Mutants of a nanobody designed against a cadherin domain of human protocadherin gamma-A9

Target sequence: AQRIYRVKVLENVPPGTWLLTATASDLDEGINGKVAYKFWKINEKQSLLFQLNENTGEISTAKSLDYEECSFYEMEIQAEDGGGLKGWTKVLISVEDVNDNRPEV

Starting nanobody: QVQLQESGGGLVQAGGSLRLSCTTSGFTSSDGEISWFRQAPGEEREFVGRINFSDGITRYADSVKGRFTISRDNAKNTFYLQMNSLKTEDTAVYYCAAQKRFNANLYWGQGTQVTVSS

Structure prediction before any mutation:
Amino acid sequence: AQRIYRVKVLENVPPGTWLLTATASDLDEGINGKVAYKFWKINEKQSLLFQLNENTGEISTAKSLDYEECSFYEMEIQAEDGGGLKGWTKVLISVEDVNDNRPEV
Amino acid sequence: QVQLQESGGGLVQAGGSLRLSCTTSGFTSSDGEISWFRQAPGEEREFVGRINFSDGITRYADSVKGRFTISRDNAKNTFYLQMNSLKTEDTAVYYCAAQKRFNANLYWGQGTQVTVSS
């Protein structure tokens, strides 16, 4: 069975903020050894906002998020080992509104 | 509960080195990350680098790759940012931040000033 990652993040976190790191065991128990990670299903807008390290499975923000623009993202990532065994998982990212004194832009 | 404190900032000549420390309390090392960010006046906070608690894997912004190294003291709740070959554009307040897996809210330190003079 595939896992679903659920992450909450405040909209004003800086670019480069870590969201999660996928591991081979989280995607498929049969995957082991050296693993390559990639986005499997991601739209063009999401690809500008998020980044994935193909070697480590680290997903981070690439740009500041805007709750008013989009408060929820869904994407899929794939892991593949050196033997060609593949696994995938779904990532759900909920953006939280910042209730503070800051002016709106 | 979770607290972070940076230290080791100061004034240094271009080409010099500094080591910053980030001491953590109330944060477990099971599934999380320590990140370094920096902020120059009038700029957004910029990612510098990060280290994963469990496997020690590090990642760096392209602007500092090869010059900065993040490490951890295995016996202490202390993380280091070794800054070599410093440039004037490295001048900023440096922040450490902690995150737990699946909760991307950041616990920030207060920051430490690094000033690189020519």

The site comprised target strand residues from Tyr5 to Leu10 and Leu19 to Thr21, the intervening loop carrying Pro14 and Trp18, and nearby Glu58. The nanobody met it with CDR and framework residues. Numbering is sequential along each chain and follows no antibody scheme. All structures and effects on binding came from computation rather than experiment. Each mutant was made from, and compared with, the running best, initially the starting nanobody.

Arg59 to Tyr, in CDR2, ranked lower. The arginine had formed a salt bridge with target Glu58, whereas the tyrosine lay against target Asn53. Losing the charge pair was the likely cost.

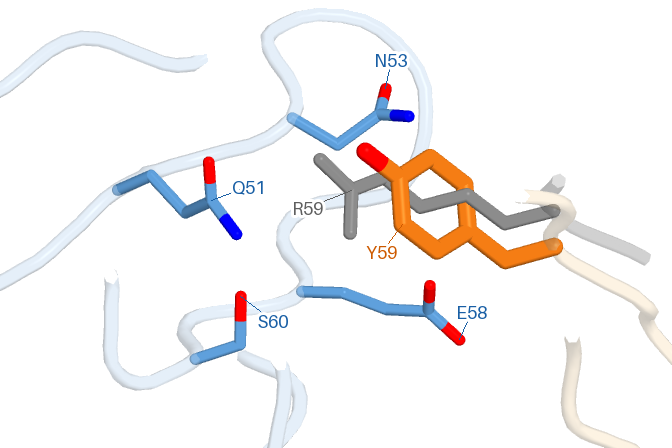
Arg59 to Tyr, with the old side chain gray, the new one orange, and target Asn53 and Glu58 among the blue residues. Here and below, any dashes link polar atoms that lie close in one sampled model; only those that persist from model to model count as bonds in the text.

Gly32 to Arg in CDR1, with Arg101 to Glu in CDR3, ranked better and became the running best. Arg32 rested on target Trp18, which glycine had only grazed. Glu101 gave up arginine's contact with that ring and its salt bridge to target Asp26, finding no stable partner. Added packing may have outweighed these losses, but neither mutation was tested alone.

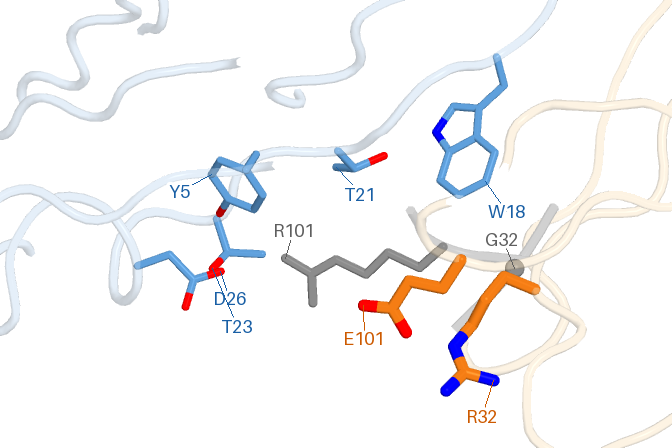
Arg101 to Glu and Gly32 to Arg, with target Trp18 and Asp26.

Arg32 back to Gly, with Asn105 to Tyr in CDR3, ranked higher, and both were carried forward. Tyr105 traded hydrogen bonds to target Glu96 and the Leu10 backbone for packing against target Leu10 and Pro103, nonpolar partners suited to a ring. As position 32 withdrew from target Trp18, binder Glu101 settled against target Trp18 and Leu20 and hydrogen-bonded to the Thr21 backbone. Either rearrangement could have contributed.

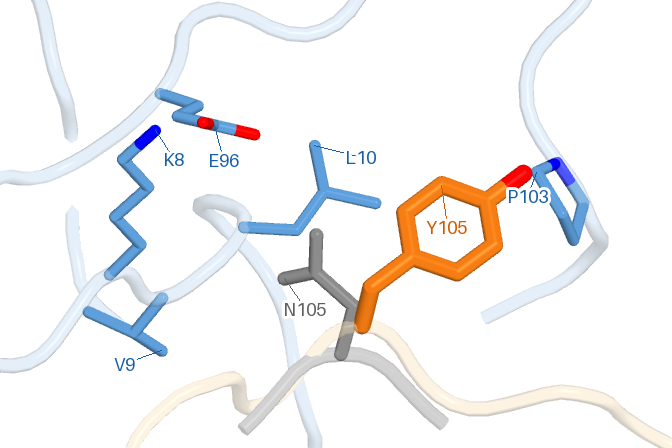
Asn105 to Tyr, with target Leu10, Glu96 and Pro103.

Glu101 to Gln with Leu106 to Ile, both in CDR3, was predicted to bind worse. Gln101 kept its packing but lost the bond to target Thr21, and position 106 shifted from target Thr17 to Val13. Binder Phe102 and Ala104 also lost backbone hydrogen bonds, suggesting a poorer fit between CDR3 and the target strands.

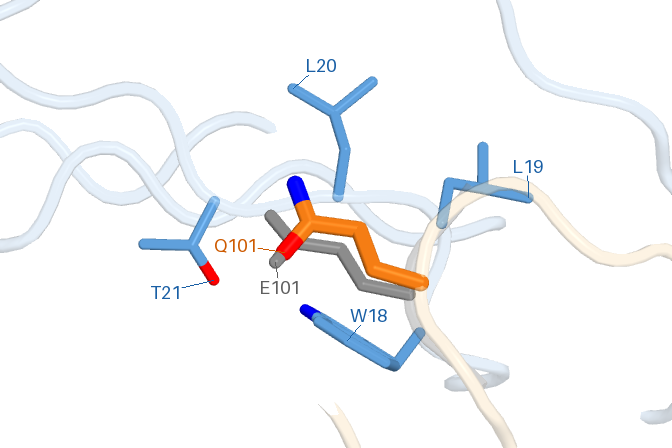
Glu101 to Gln, with target Trp18, Leu20 and Thr21.

Asn103 to Thr, in CDR3, ranked worse. Both residues only brushed target Lys8. Binder Tyr105 gained contacts with target Lys8 and Glu96, while binder Leu106 left target Thr17. These changes did not clearly explain the result.

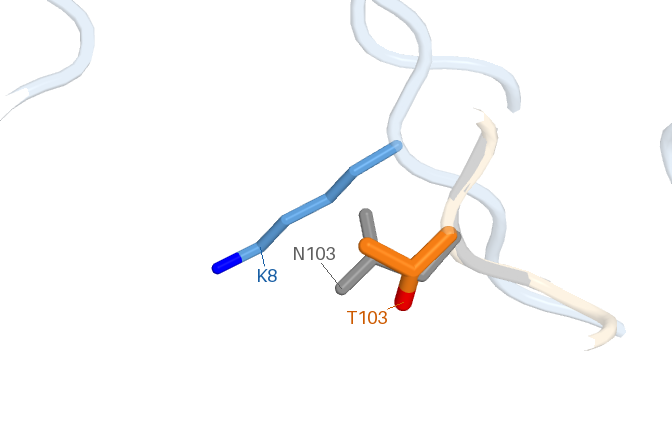
Asn103 to Thr, beside target Lys8.

Asn52 to Phe, in CDR2, was predicted to be advantageous and joined the running best. Asparagine had scarcely reached target Trp18, but phenylalanine packed against both Trp18 and Glu58. Covering the tryptophan with an aromatic ring apparently outweighed the loss of a salt bridge from binder Arg50 to target Glu58.

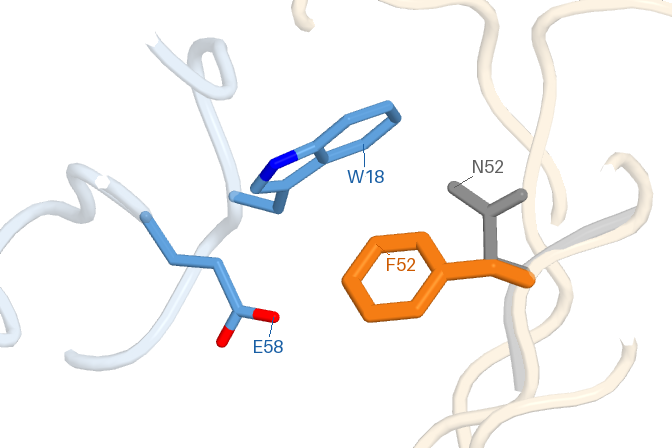
Asn52 to Phe, with target Trp18 and Glu58.

Returning Phe52 to Asn while changing Tyr105 to Ser ranked lower. Position 52 lost its packing on target Trp18 and Glu58, although binder Arg50 regained its salt bridge. Ser105 still touched target Leu10. Removing either ring could have left less nonpolar surface buried.

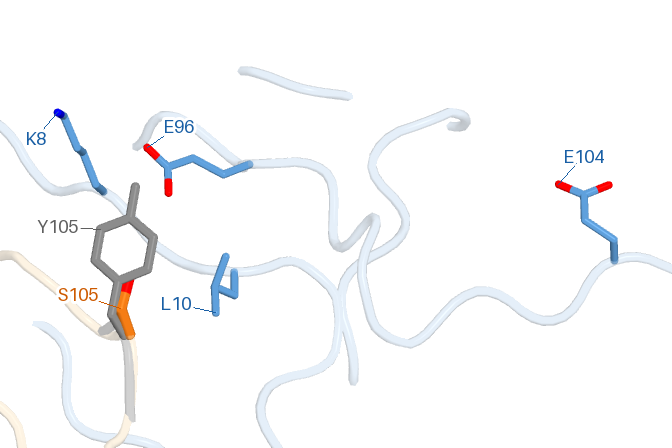
Tyr105 to Ser, with target Lys8, Leu10 and Glu96.

Arg59 to Ser, with Lys100 to Met in CDR3, was predicted to bind far worse. The short, neutral serine could not keep the salt bridge to target Glu58. Position 100 hardly met target Trp18 before or after, so the contacts pointed to Arg59, though Lys100 might have supported the loop's shape.

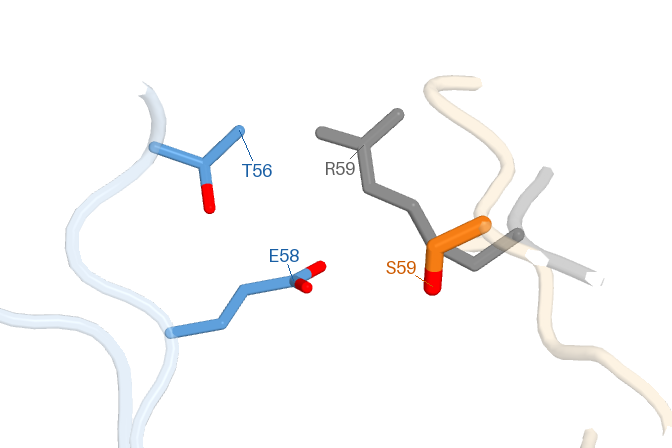
Arg59 to Ser, with target Thr56 and Glu58.

The mutant combining Phe52 to His and Asn103 to Phe ranked worse. His52 stayed on target Trp18 and hydrogen-bonded to Glu58, Phe103 lay against target Lys8, and the binder's Arg50 salt bridge returned. These gains left the result unexplained, although burying the more polar histidine may have carried a cost.

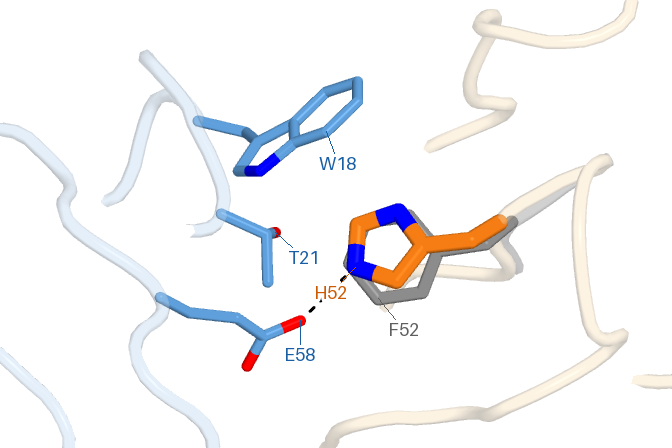
Phe52 to His, with target Trp18, Thr21 and Glu58.

Phe52 to Ile with Asn103 to Gln ranked far lower. Isoleucine retained contact with target Trp18 but not Glu58, Gln103 only skimmed target Lys8, and binder Glu44 left target Pro15. A branched side chain may have substituted poorly for a flat ring, though its share of the drop was not isolated.

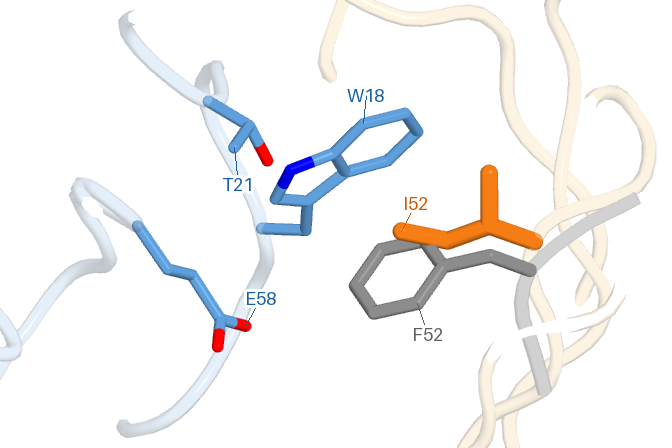
Phe52 to Ile, with target Trp18, Thr21 and Glu58.

Arg59 to Lys with Lys100 to Gly was predicted to be severely damaging. Despite its positive charge, Lys59 made no salt bridge with target Glu58, suggesting that arginine's reach and broad guanidinium group mattered. Position 100 remained at the fringe of target Trp18, but glycine may also have loosened CDR3.

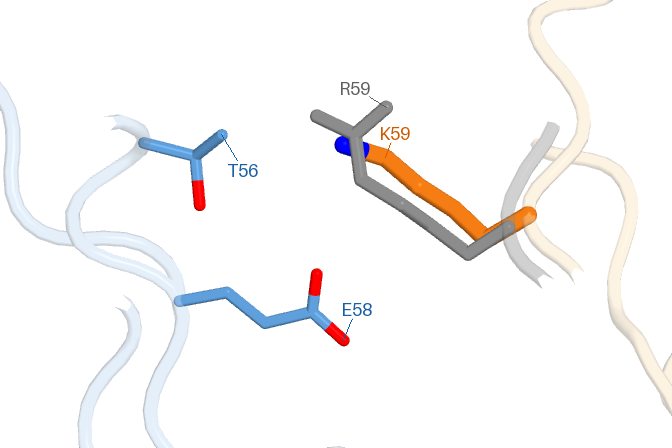
Arg59 to Lys, with target Thr56 and Glu58.

Glu101 to Gln with Phe102 to Tyr ranked about the same and was not carried forward. Gln101 preserved the contacts with target Trp18, Leu20 and Thr21, so a negative charge seemed dispensable. Like phenylalanine, Tyr102 packed against target Tyr5 and Leu20 and paired its backbone with those of target Lys8 and Leu19.

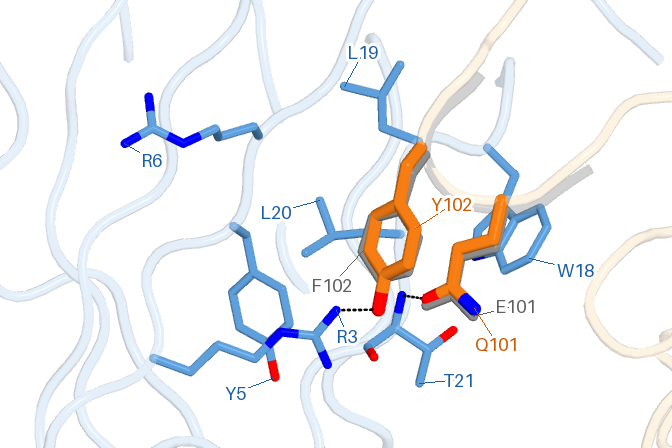
Phe102 to Tyr and Glu101 to Gln, with target Tyr5, Trp18, Leu20 and Thr21.

Phe52 to Ser with Glu101 to Gln ranked worse. Gln101 again kept the glutamate's contacts, but Ser52 had no lasting partner. Binder Arg50 recovered its salt bridge to target Glu58, while binder Glu33 came close to that like charge. Loss of the ring on target Trp18 seemed the likelier cause.

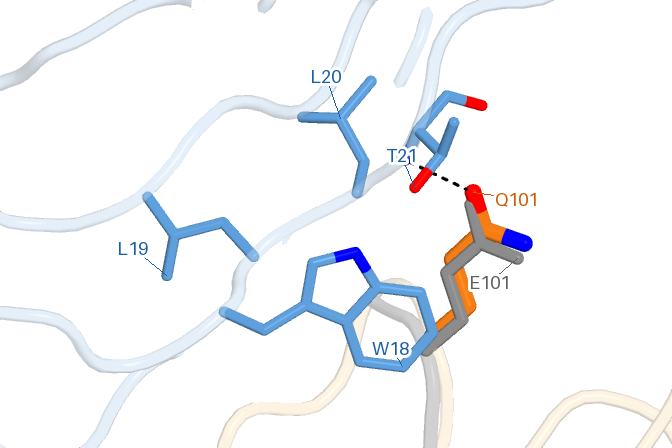
Glu101 to Gln, with target Trp18 through Thr21.

Gly32 to Tyr with Tyr105 to Arg was predicted to bind much worse. Neither new side chain held a stable contact, and position 105 no longer covered target Leu10. The nanobody also adopted a different pose, so the effect could not be traced to one position.

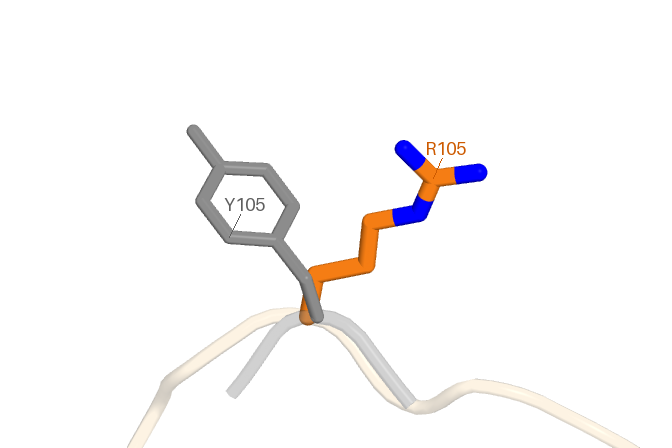
Tyr105 to Arg, with the previous binder superimposed on the new pose.

Arg50 to Tyr with Arg59 to Tyr, both in CDR2, ranked far worse. Arg50 had hydrogen-bonded to the target Gly16 backbone and leaned on Trp18, while Arg59 had paired with target Glu58. The mutant could not be placed reliably, so its contacts were unknown, but removing both positive charges near an acidic residue plausibly hurt.

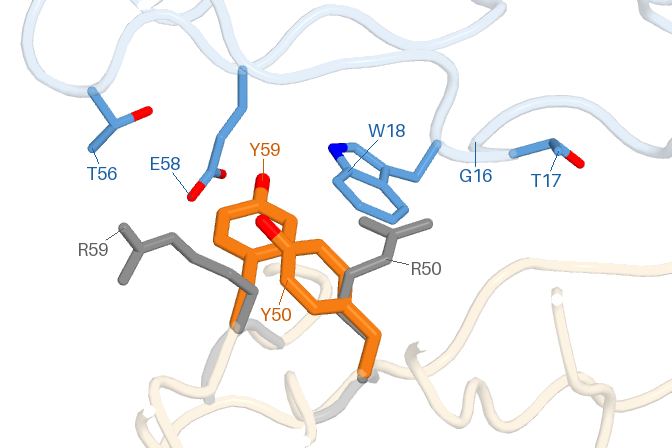
Arg50 to Tyr and Arg59 to Tyr, overlaid on the earlier pose, with target Gly16, Trp18 and Glu58.

Phe102 to Asp with Asn103 to Tyr was predicted to be damaging. Asp102 kept only the backbone bond to target Lys8, and binder Glu101 lost target Leu20 and Thr21. Tyr103 gained contacts with target Lys8 and Glu96, apparently too little to offset placing a small carboxylate where a ring had met target Tyr5 and Leu20.

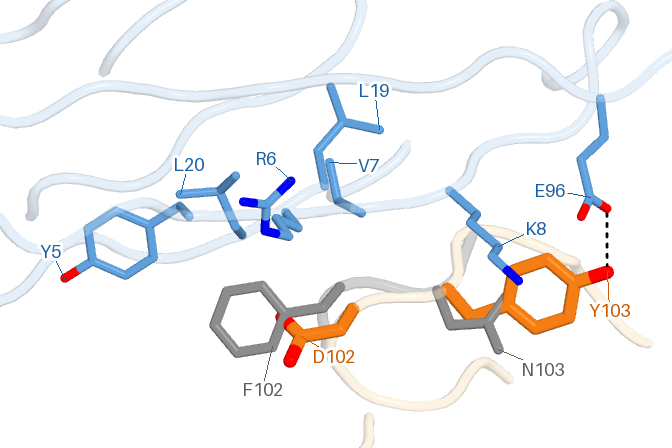
Phe102 to Asp and Asn103 to Tyr, with target Tyr5, Lys8, Leu20 and Glu96.

Glu101 to Gln with Leu106 to Pro was predicted to be tolerated, ranking about level with the running best without replacing it. Gln101 maintained the existing contacts. Pro106 stayed against target Val13 and lost Thr17, perhaps compensating through a new hydrogen bond from its backbone to target Arg102.

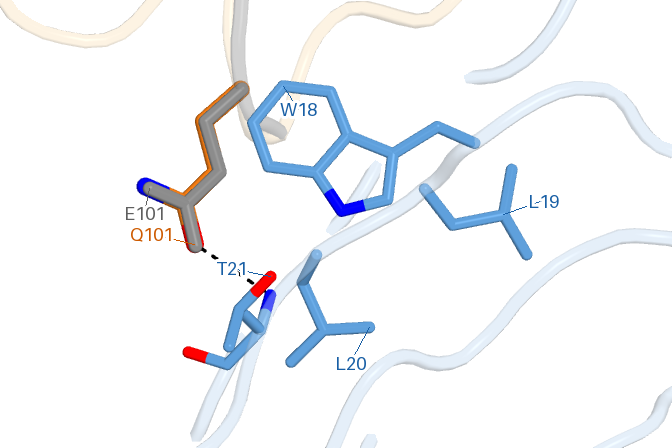
Glu101 to Gln, beside target Trp18, Leu20 and Thr21.

Glu101 to Thr with Ala104 to Trp ranked much lower, and no reliable pose emerged. Ala104 had sat against target Val9, its backbone bonded to those of target Lys8 and Leu10. Tryptophan may have been too bulky for this close pairing, or threonine too short to replace glutamate at target Trp18, Leu20 and Thr21.

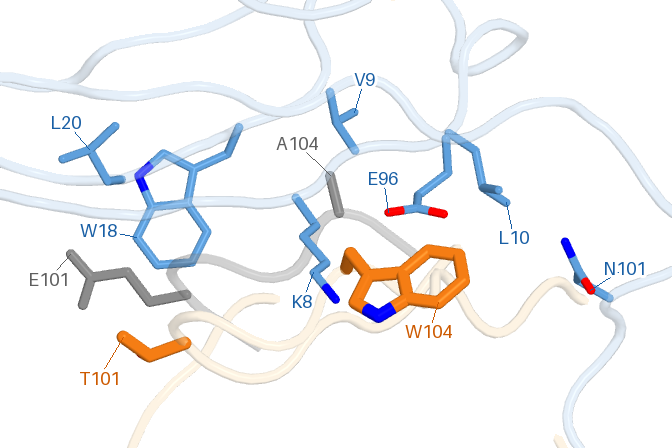
Ala104 to Trp and Glu101 to Thr, with target Lys8, Val9, Leu10, Trp18 and Leu20.

The best design overall carried Asn52 to Phe, Arg101 to Glu and Asn105 to Tyr. It ranked far better than the starting nanobody, and its interface was predicted with confidence.

Final nanobody: QVQLQESGGGLVQAGGSLRLSCTTSGFTSSDGEISWFRQAPGEEREFVGRIFFSDGITRYADSVKGRFTISRDNAKNTFYLQMNSLKTEDTAVYYCAAQKEFNAYLYWGQGTQVTVSS

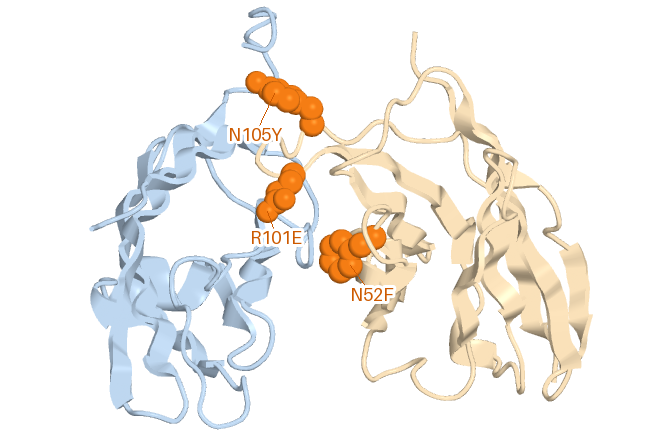
The final complex, with the target pale blue, the binder pale orange and side chains differing from the start as orange spheres.

Overall, the predictions favored a binder that surrounded target Trp18 and paired a charge with target Glu58. The clearest evidence, from single mutations, supported phenylalanine at binder position 52 and arginine at 59. Binder Glu33, Arg50 and Gln99 also lined the tryptophan, and framework Phe37, Arg45 and Trp108 covered target Pro14, though none was varied alone.

In CDR3, the predictions favored preserving backbone pairing with the target strands, with Glu or Gln at 101, an aromatic ring at 102, a small alanine at 104, tyrosine at 105 against target Leu10, and Leu or Pro at 106 against target Val13. These preferences rested on paired mutations and were less certain. The choices to avoid were those found in lower-ranking mutants: replacing Arg59, even with lysine, or placing polar or branched residues at 52, aspartate at 102, threonine or larger residues for Asn103, bulk at 104, serine or arginine at 105, or isoleucine at 106.